User: An arginine on a loop of NirD, the small subunit of nitrite reductase from Pseudomonadota, meets a phenylalanine and paired glutamates from this 76-residue minibinder.

Target: MDKMTNWTDICDVNDILPNSGRAALYGGEQVAIFRITRNGKDAYFAVGNYDPCSGANVMSRGIVGNIGDKTVVASPVYKQHFCLDTGECLEEGQNLKTWPVRVEGDRVLLTS

Starting binder: MKYITIFYEDGKFIVLMPEKPIIPEEEVTEEKALEKLREAKEKGYEAQLVIEGGEEVIKDLTEEEFIKEIEAAKNR

Folding the sequences together gives this model.
């Protein structure tokens, strides 16, 4: 039930390649939405596209991977690793902002 | 503030210019990338150039800087 939460339709699930990110506009901000595919199942995460280490909007082009049990994205510029679920920078640095993500049918939705 | 970000990677240009909810990421020619930079600056966007081969990020990018930095990157 979503009557108290305003979900915004962003894109089709297939606009985002498996184990990759795609940049989107939401609420005046660039949001990098990641589709993580394992064993035929998808999980979606949304983090800021702004990389605080480089000062550029580059996170959607980051390299996804794992460090221990954490699913992470590495900055394409400085290779710092951020947890996709929390935005936590695993090195010393600023964290990424995160947004709730939902999939309904074949649509990817964001809220604040 | 809206941003255009231009990537120069392995002699190829990719432009991210957020005009739609899902932001296009298309490989373009140098001429098209410069055209998009001009369009973005006219619309009041701030511009960034990311050069992976040189690991350089140029913020507050101008047309003159684009031309200069790309020429330098081509000669490396």

How do they fit together?

Reply: That arginine is target R61. Binder E9 and E25 form salt bridges with it, while binder F7 lies against it and target V58. The binder loop from P21 to I23 makes backbone hydrogen bonds with a target strand at A23 and L25, and binder Q48 meets the target loop from G55 to N57. All structures and binding effects here come from computed models, not measurements. Each mutant is compared with the parent sequence, the best design up to that point.

User: What does Q48->T do?

Reply: Predicted binding is about the same, so the parent sequence stays. Glutamine, on the binder's fourth strand, hydrogen-bonds to target G55 and N57 and rests on A56. Threonine only grazes A56, but new hydrogen bonds from binder T5 to target N57 and binder G53 to target K79 may compensate.

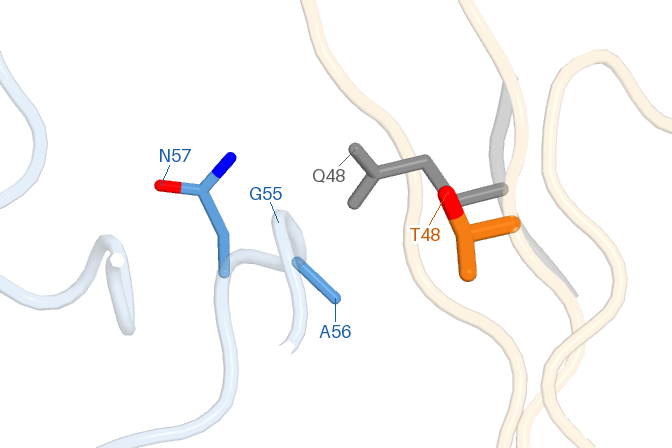
Q48->T beside target G55, A56 and N57, with the old side chain gray, the new one orange and target residues blue. Throughout, dashed lines are the polar contacts of just the one model drawn; some don't hold up in repeat predictions, and the text doesn't count them.

User: And F7->D?

Reply: This mutant is predicted to bind far worse, with no reliable placement on the target. The first-strand phenylalanine covers target V58 and R61. Aspartate could in principle pair with arginine, but probably cannot replace that broad nonpolar surface.

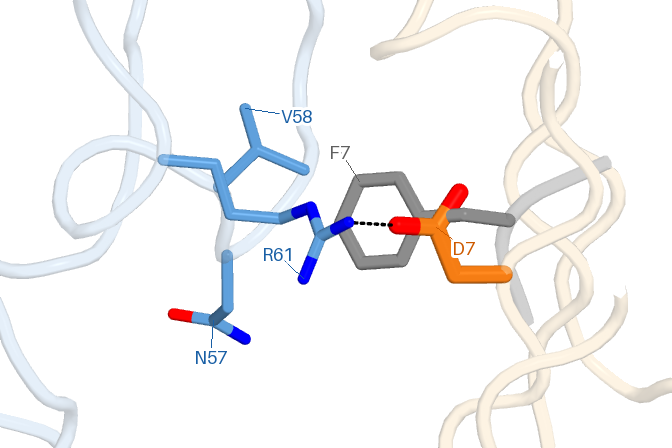
F7->D with target N57, V58 and R61.

User: What about E52->R?

Reply: Predicted binding is essentially unchanged, and the mutation is not kept. Neither side chain at this loop position holds a target contact, although binder E9 loses its salt bridge with target R61.

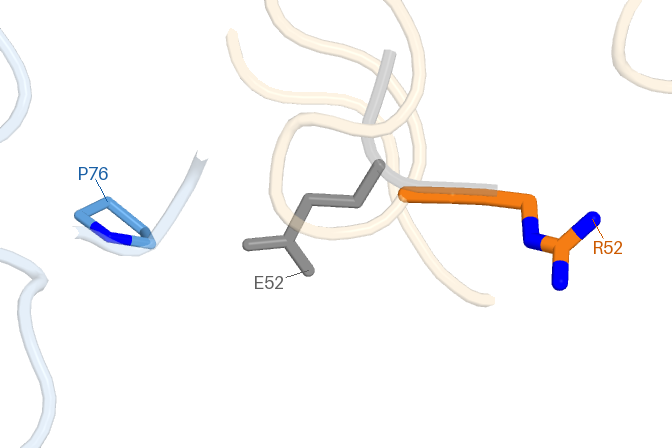
E52->R with target P76.

User: How does I14->K/P18->A fare?

Reply: Predicted binding is far weaker, and the models give no dependable complex. In the parent sequence, second-strand I14 brushes target R61 and loop residue P18 rests on target L25. Lysine may repel the arginine, or alanine may give up useful packing; the effects cannot be separated.

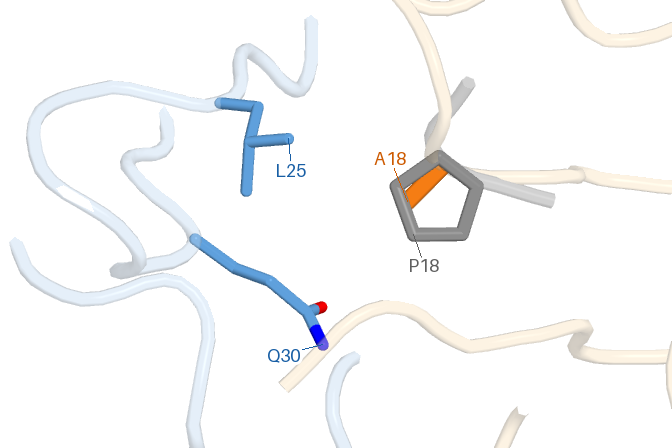
P18->A with target L25 and Q30.

User: And T5->H/P21->W/I23->V?

Reply: It is predicted to bind far worse, with no trustworthy pose. Binder T5, on the first strand, originally grazes target N57. Binder P21 and I23 pair with the target strand, where isoleucine also fits against A23, A24 and Q30. Reshaping this loop may disturb the pairing, but no single mutation can be blamed.

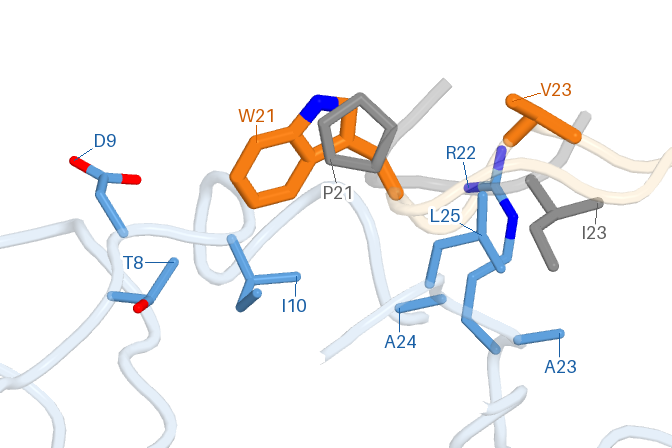
I23->V and P21->W overlaid on the parent pose, near target I10 and R22 to L25.

User: What happens with L16->F/P21->A/P24->E?

Reply: Predicted binding is weaker. On the binder's second strand, F16 adds glancing contacts with target A23 and N57 to the existing one with S60. In the loop, A21 keeps the backbone bond to target L25, and E24 skims target R22 as proline does. These contacts do not explain the decline.

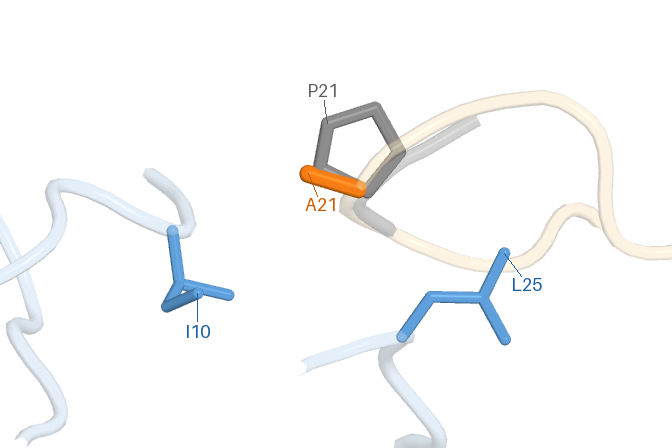
P21->A with target I10 and L25.

User: And T5->L/F7->T/Q48->H?

Reply: This combination is predicted to bind far worse and cannot be placed with confidence. It replaces the ring covering target V58 and R61, the glutamine bonded to target G55 and N57, and a lightly touching threonine. Disturbing neighboring contacts together may leave too little to orient the binder's sheet.

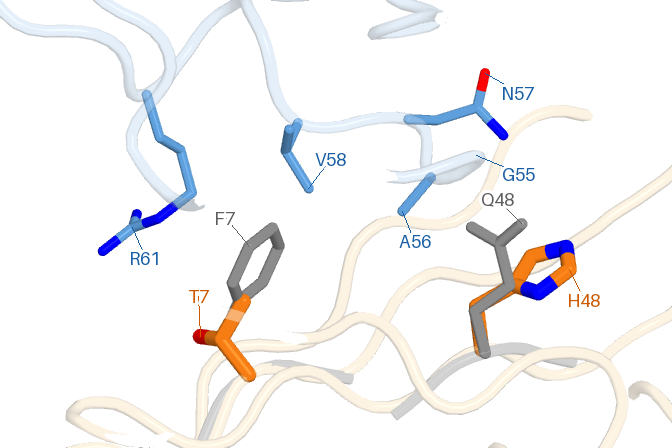
Q48->H and F7->T overlaid on the parent pose, near target G55 to V58 and R61.

User: What does Q48->Y do alone?

Reply: Predicted binding is far weaker, with no convincing bound arrangement. The large, rigid ring probably cannot reproduce the hydrogen bonds that flexible glutamine makes to target G55 and N57.

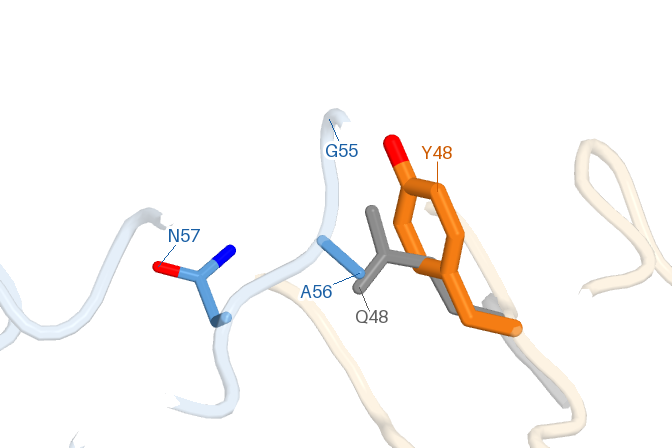
Q48->Y with target G55, A56 and N57.

User: How about E9->D/Q48->L?

Reply: The pair is predicted to bind worse. On the binder's first strand, the shorter D9 only grazes target R61, losing the salt bridge. L48 still rests on target A56, but its side chain cannot hydrogen-bond. Either loss could matter.

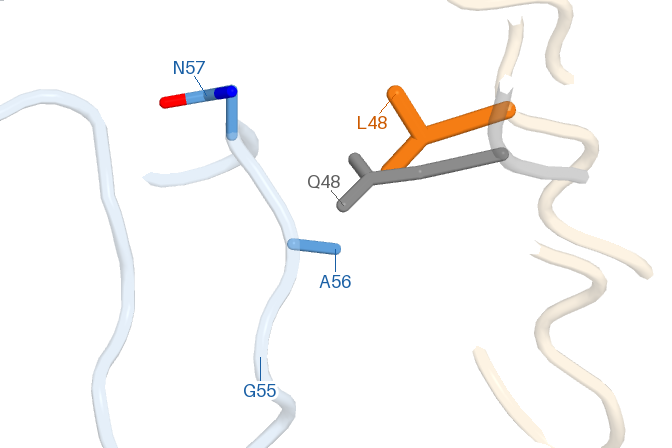
Q48->L with target G55, A56 and N57.

User: And P21->K?

Reply: Predicted binding stays about level, so the parent sequence stands. Lysine keeps the backbone bond to target L25, lies along target I10 and hydrogen-bonds to the backbone of target D9. The added contacts bring no evident benefit.

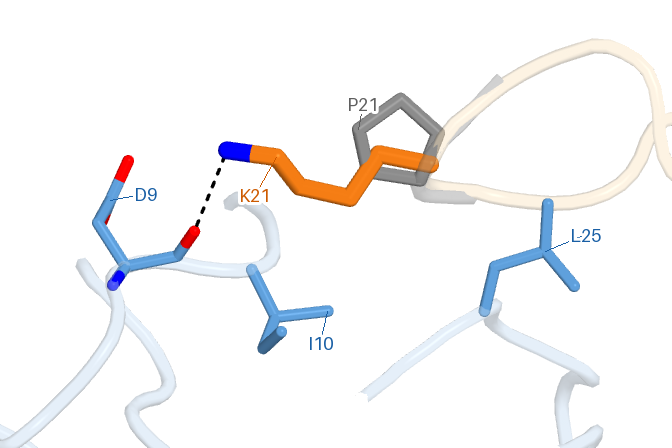
P21->K with target D9, I10 and L25.

User: What of I14->W/I22->V/E25->S?

Reply: It is predicted to bind far worse, and its position on the target is uncertain. In the parent sequence, loop residue I22 sits against target C11 and R22, while third-strand E25 pairs with target R61. Less packing, the missing charge or tryptophan crowding R61 could each contribute.

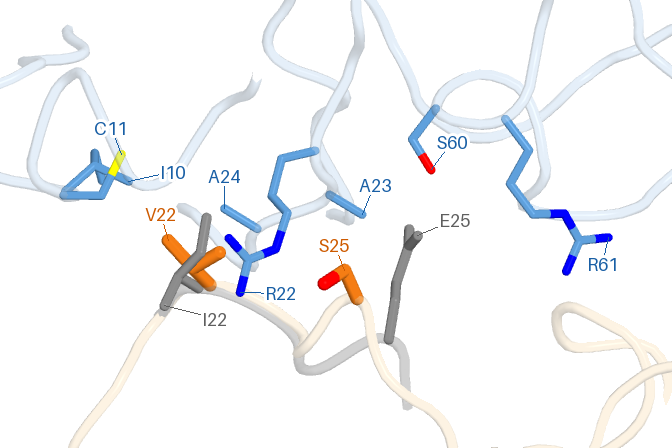
I22->V and E25->S with target residues including C11, R22 and R61.

User: And F7->I/V50->I/K59->R?

Reply: Predicted binding is far weaker, with no reliable complex. Originally, fourth-strand V50 brushes target A56 and V58, and loop residue K59 leans on target G55. Losing the binder's F7 ring from target V58 and R61 is a plausible cause, though this mutant does not isolate it.

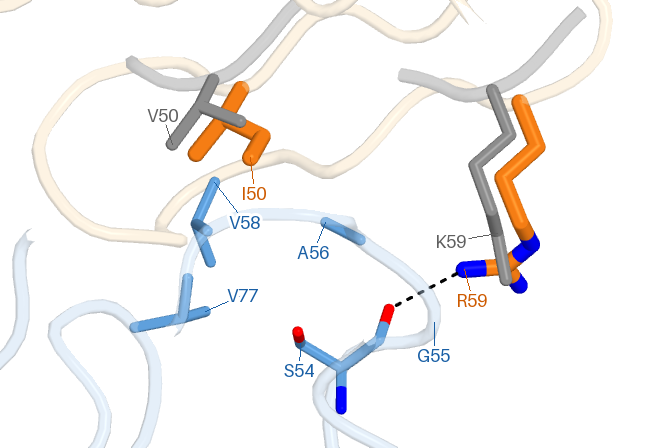
K59->R and V50->I with target S54, G55, A56, V58 and V77.

User: What does Y3->S/I23->V/Q48->F give?

Reply: This mutant is predicted to bind worse. First-strand S3 hydrogen-bonds to target Q30 and N57, which tyrosine only skims, and binder P18 and I22 gain packing. However, V23 loses isoleucine's close fit and the backbone bonds to target R22 and A23, while F48 retains only packing on target A56. The losses seem to outweigh the gains.

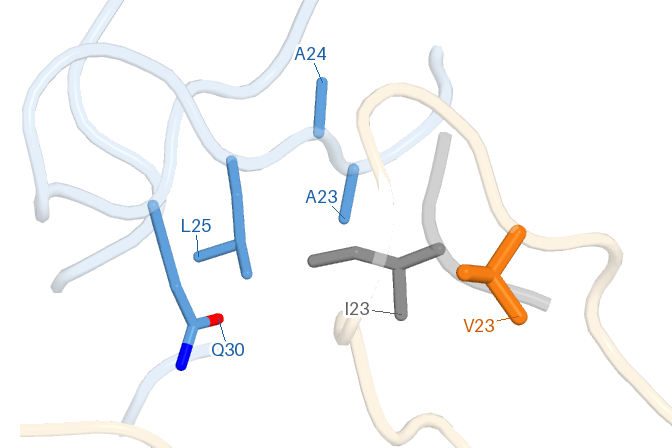
I23->V with target A23, A24, L25 and Q30.

User: And Q48->H by itself?

Reply: Predicted binding is weaker. Histidine stays against target A56 but loses the hydrogen bonds to G55 and N57, suggesting that a polar side chain also needs suitable geometry here.

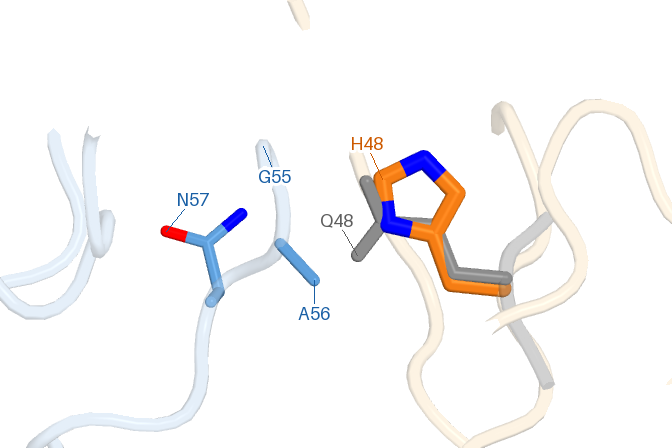
Q48->H with target G55, A56 and N57.

User: How about T5->S?

Reply: It is predicted to bind worse. Both side chains only brush target N57, so the contacts offer no explanation. Threonine's greater preference for strands may help support the binder's sheet.

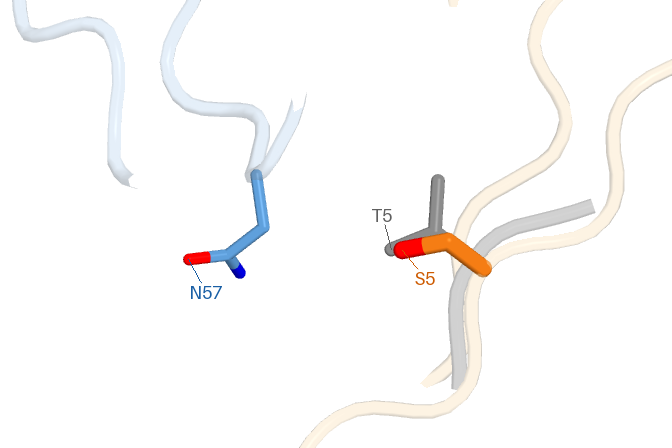
T5->S with target N57.

User: And I22->L/Q48->E?

Reply: This mutant is predicted to bind far better and becomes the parent sequence. L22 keeps the packing on target C11 and R22 and also reaches D15 on a target helix. E48, shaped much like glutamine, still rests on target A56 and hydrogen-bonds to N57, including its backbone, though no longer to G55. Binder E25 gains a salt bridge with target R22, while binder K59 leaves target G55. Leucine's different branching may fit better, but neither mutation can be credited alone.

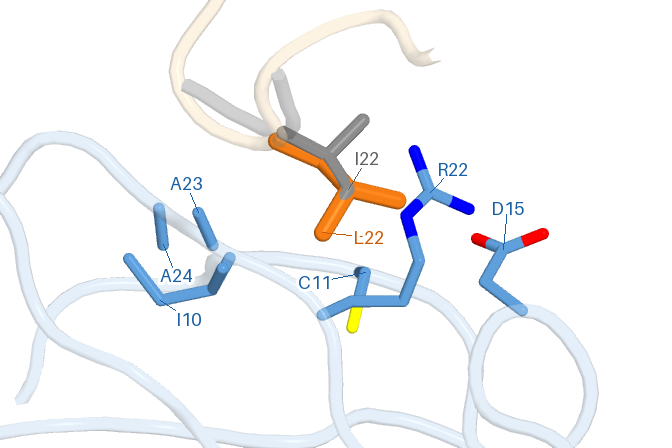
I22->L with target residues including C11, D15 and R22.

User: What does P21->V do?

Reply: Predicted binding is stronger, and the mutation is carried forward. Valine keeps the backbone bond to target L25 and adds packing on I10. Binder K59 returns to target G55, while binder E9 loses its bridge to target R61. Since lysine also reaches I10 without benefit in the earlier parent sequence, valine's compact, strand-favoring shape may be what helps.

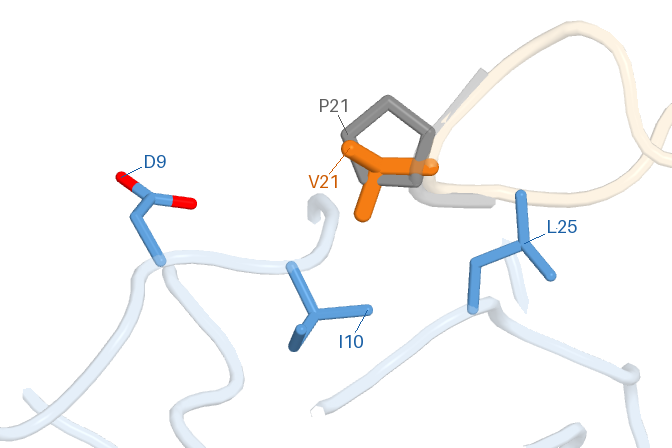
P21->V with target D9, I10 and L25.

User: And F7->Y/K59->S?

Reply: The pair is predicted to bind far worse and is dropped. Y7 still covers target V58 and R61 and adds a hydrogen bond to the N57 backbone, and binder E9 regains its salt bridge. However, S59 lets go of target G55, and binder I14 loses the packing it now has on target R61. These modest shifts do not readily explain so large a decline.

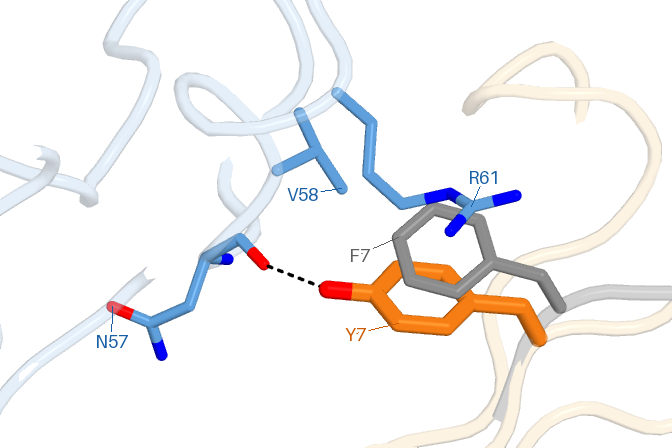
F7->Y with target N57, V58 and R61.

User: What about K36->R/V57->A/K59->T?

Reply: It is predicted to bind better, and all three mutations join the parent sequence. Position 36, on the binder's first helix, has no steady target contact either way. In the binder loop, A57 trades packing on target V77 for light touches there and at S54 and A56, and T59 only skims target G55 and A56. Meanwhile, binder V50 settles on target V77, binder E56 meets target Y78, and binder E9 again bridges to target R61. Smaller loop residues may let their neighbors approach, though no mutation is isolated.

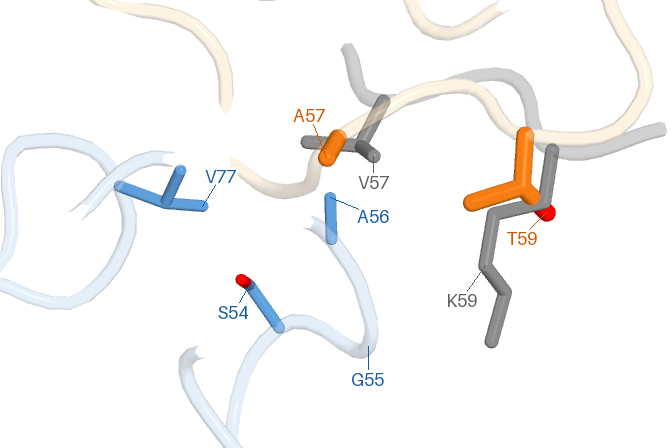
V57->A and K59->T with target S54, G55, A56 and V77.

User: Which design is best overall?

Reply: The one carrying P21->V/I22->L/K36->R/Q48->E/V57->A/K59->T, which has a confidently modelled interface and is predicted to bind far better than the start.

Final binder: MKYITIFYEDGKFIVLMPEKVLIPEEEVTEEKALERLREAKEKGYEAELVIEGGEEAITDLTEEEFIKEIEAAKNR

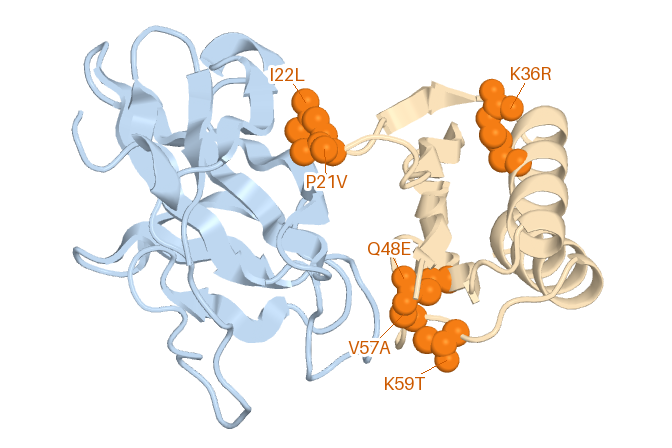
The final complex, with the target pale blue, the binder pale orange and side chains that differ from the start as orange spheres.

User: What does this target want from a binder?

Reply: The predictions favor a binder loop that pairs with the target strand at A23 and L25 while presenting aliphatic side chains: V21 against target I10, L22 against target C11, D15 and R22, and I23 against the strand and target Q30. Around target R61, they favor phenylalanine at binder position 7, isoleucine at 14 and glutamates at 9 and 25, although the E9 bridge comes and goes. At binder position 48, a slender glutamate or glutamine suits target A56 and N57, and threonine is tolerated. Smaller residues at binder 57 and 59 may help V50 and E56 reach target V77 and Y78.

The predictions argue against rings at binder position 48, aspartate at 7 and serine at 5. Other replacements of F7, and shortening I23 to valine, also accompany weaker predicted binding, though that evidence comes only from combined mutations.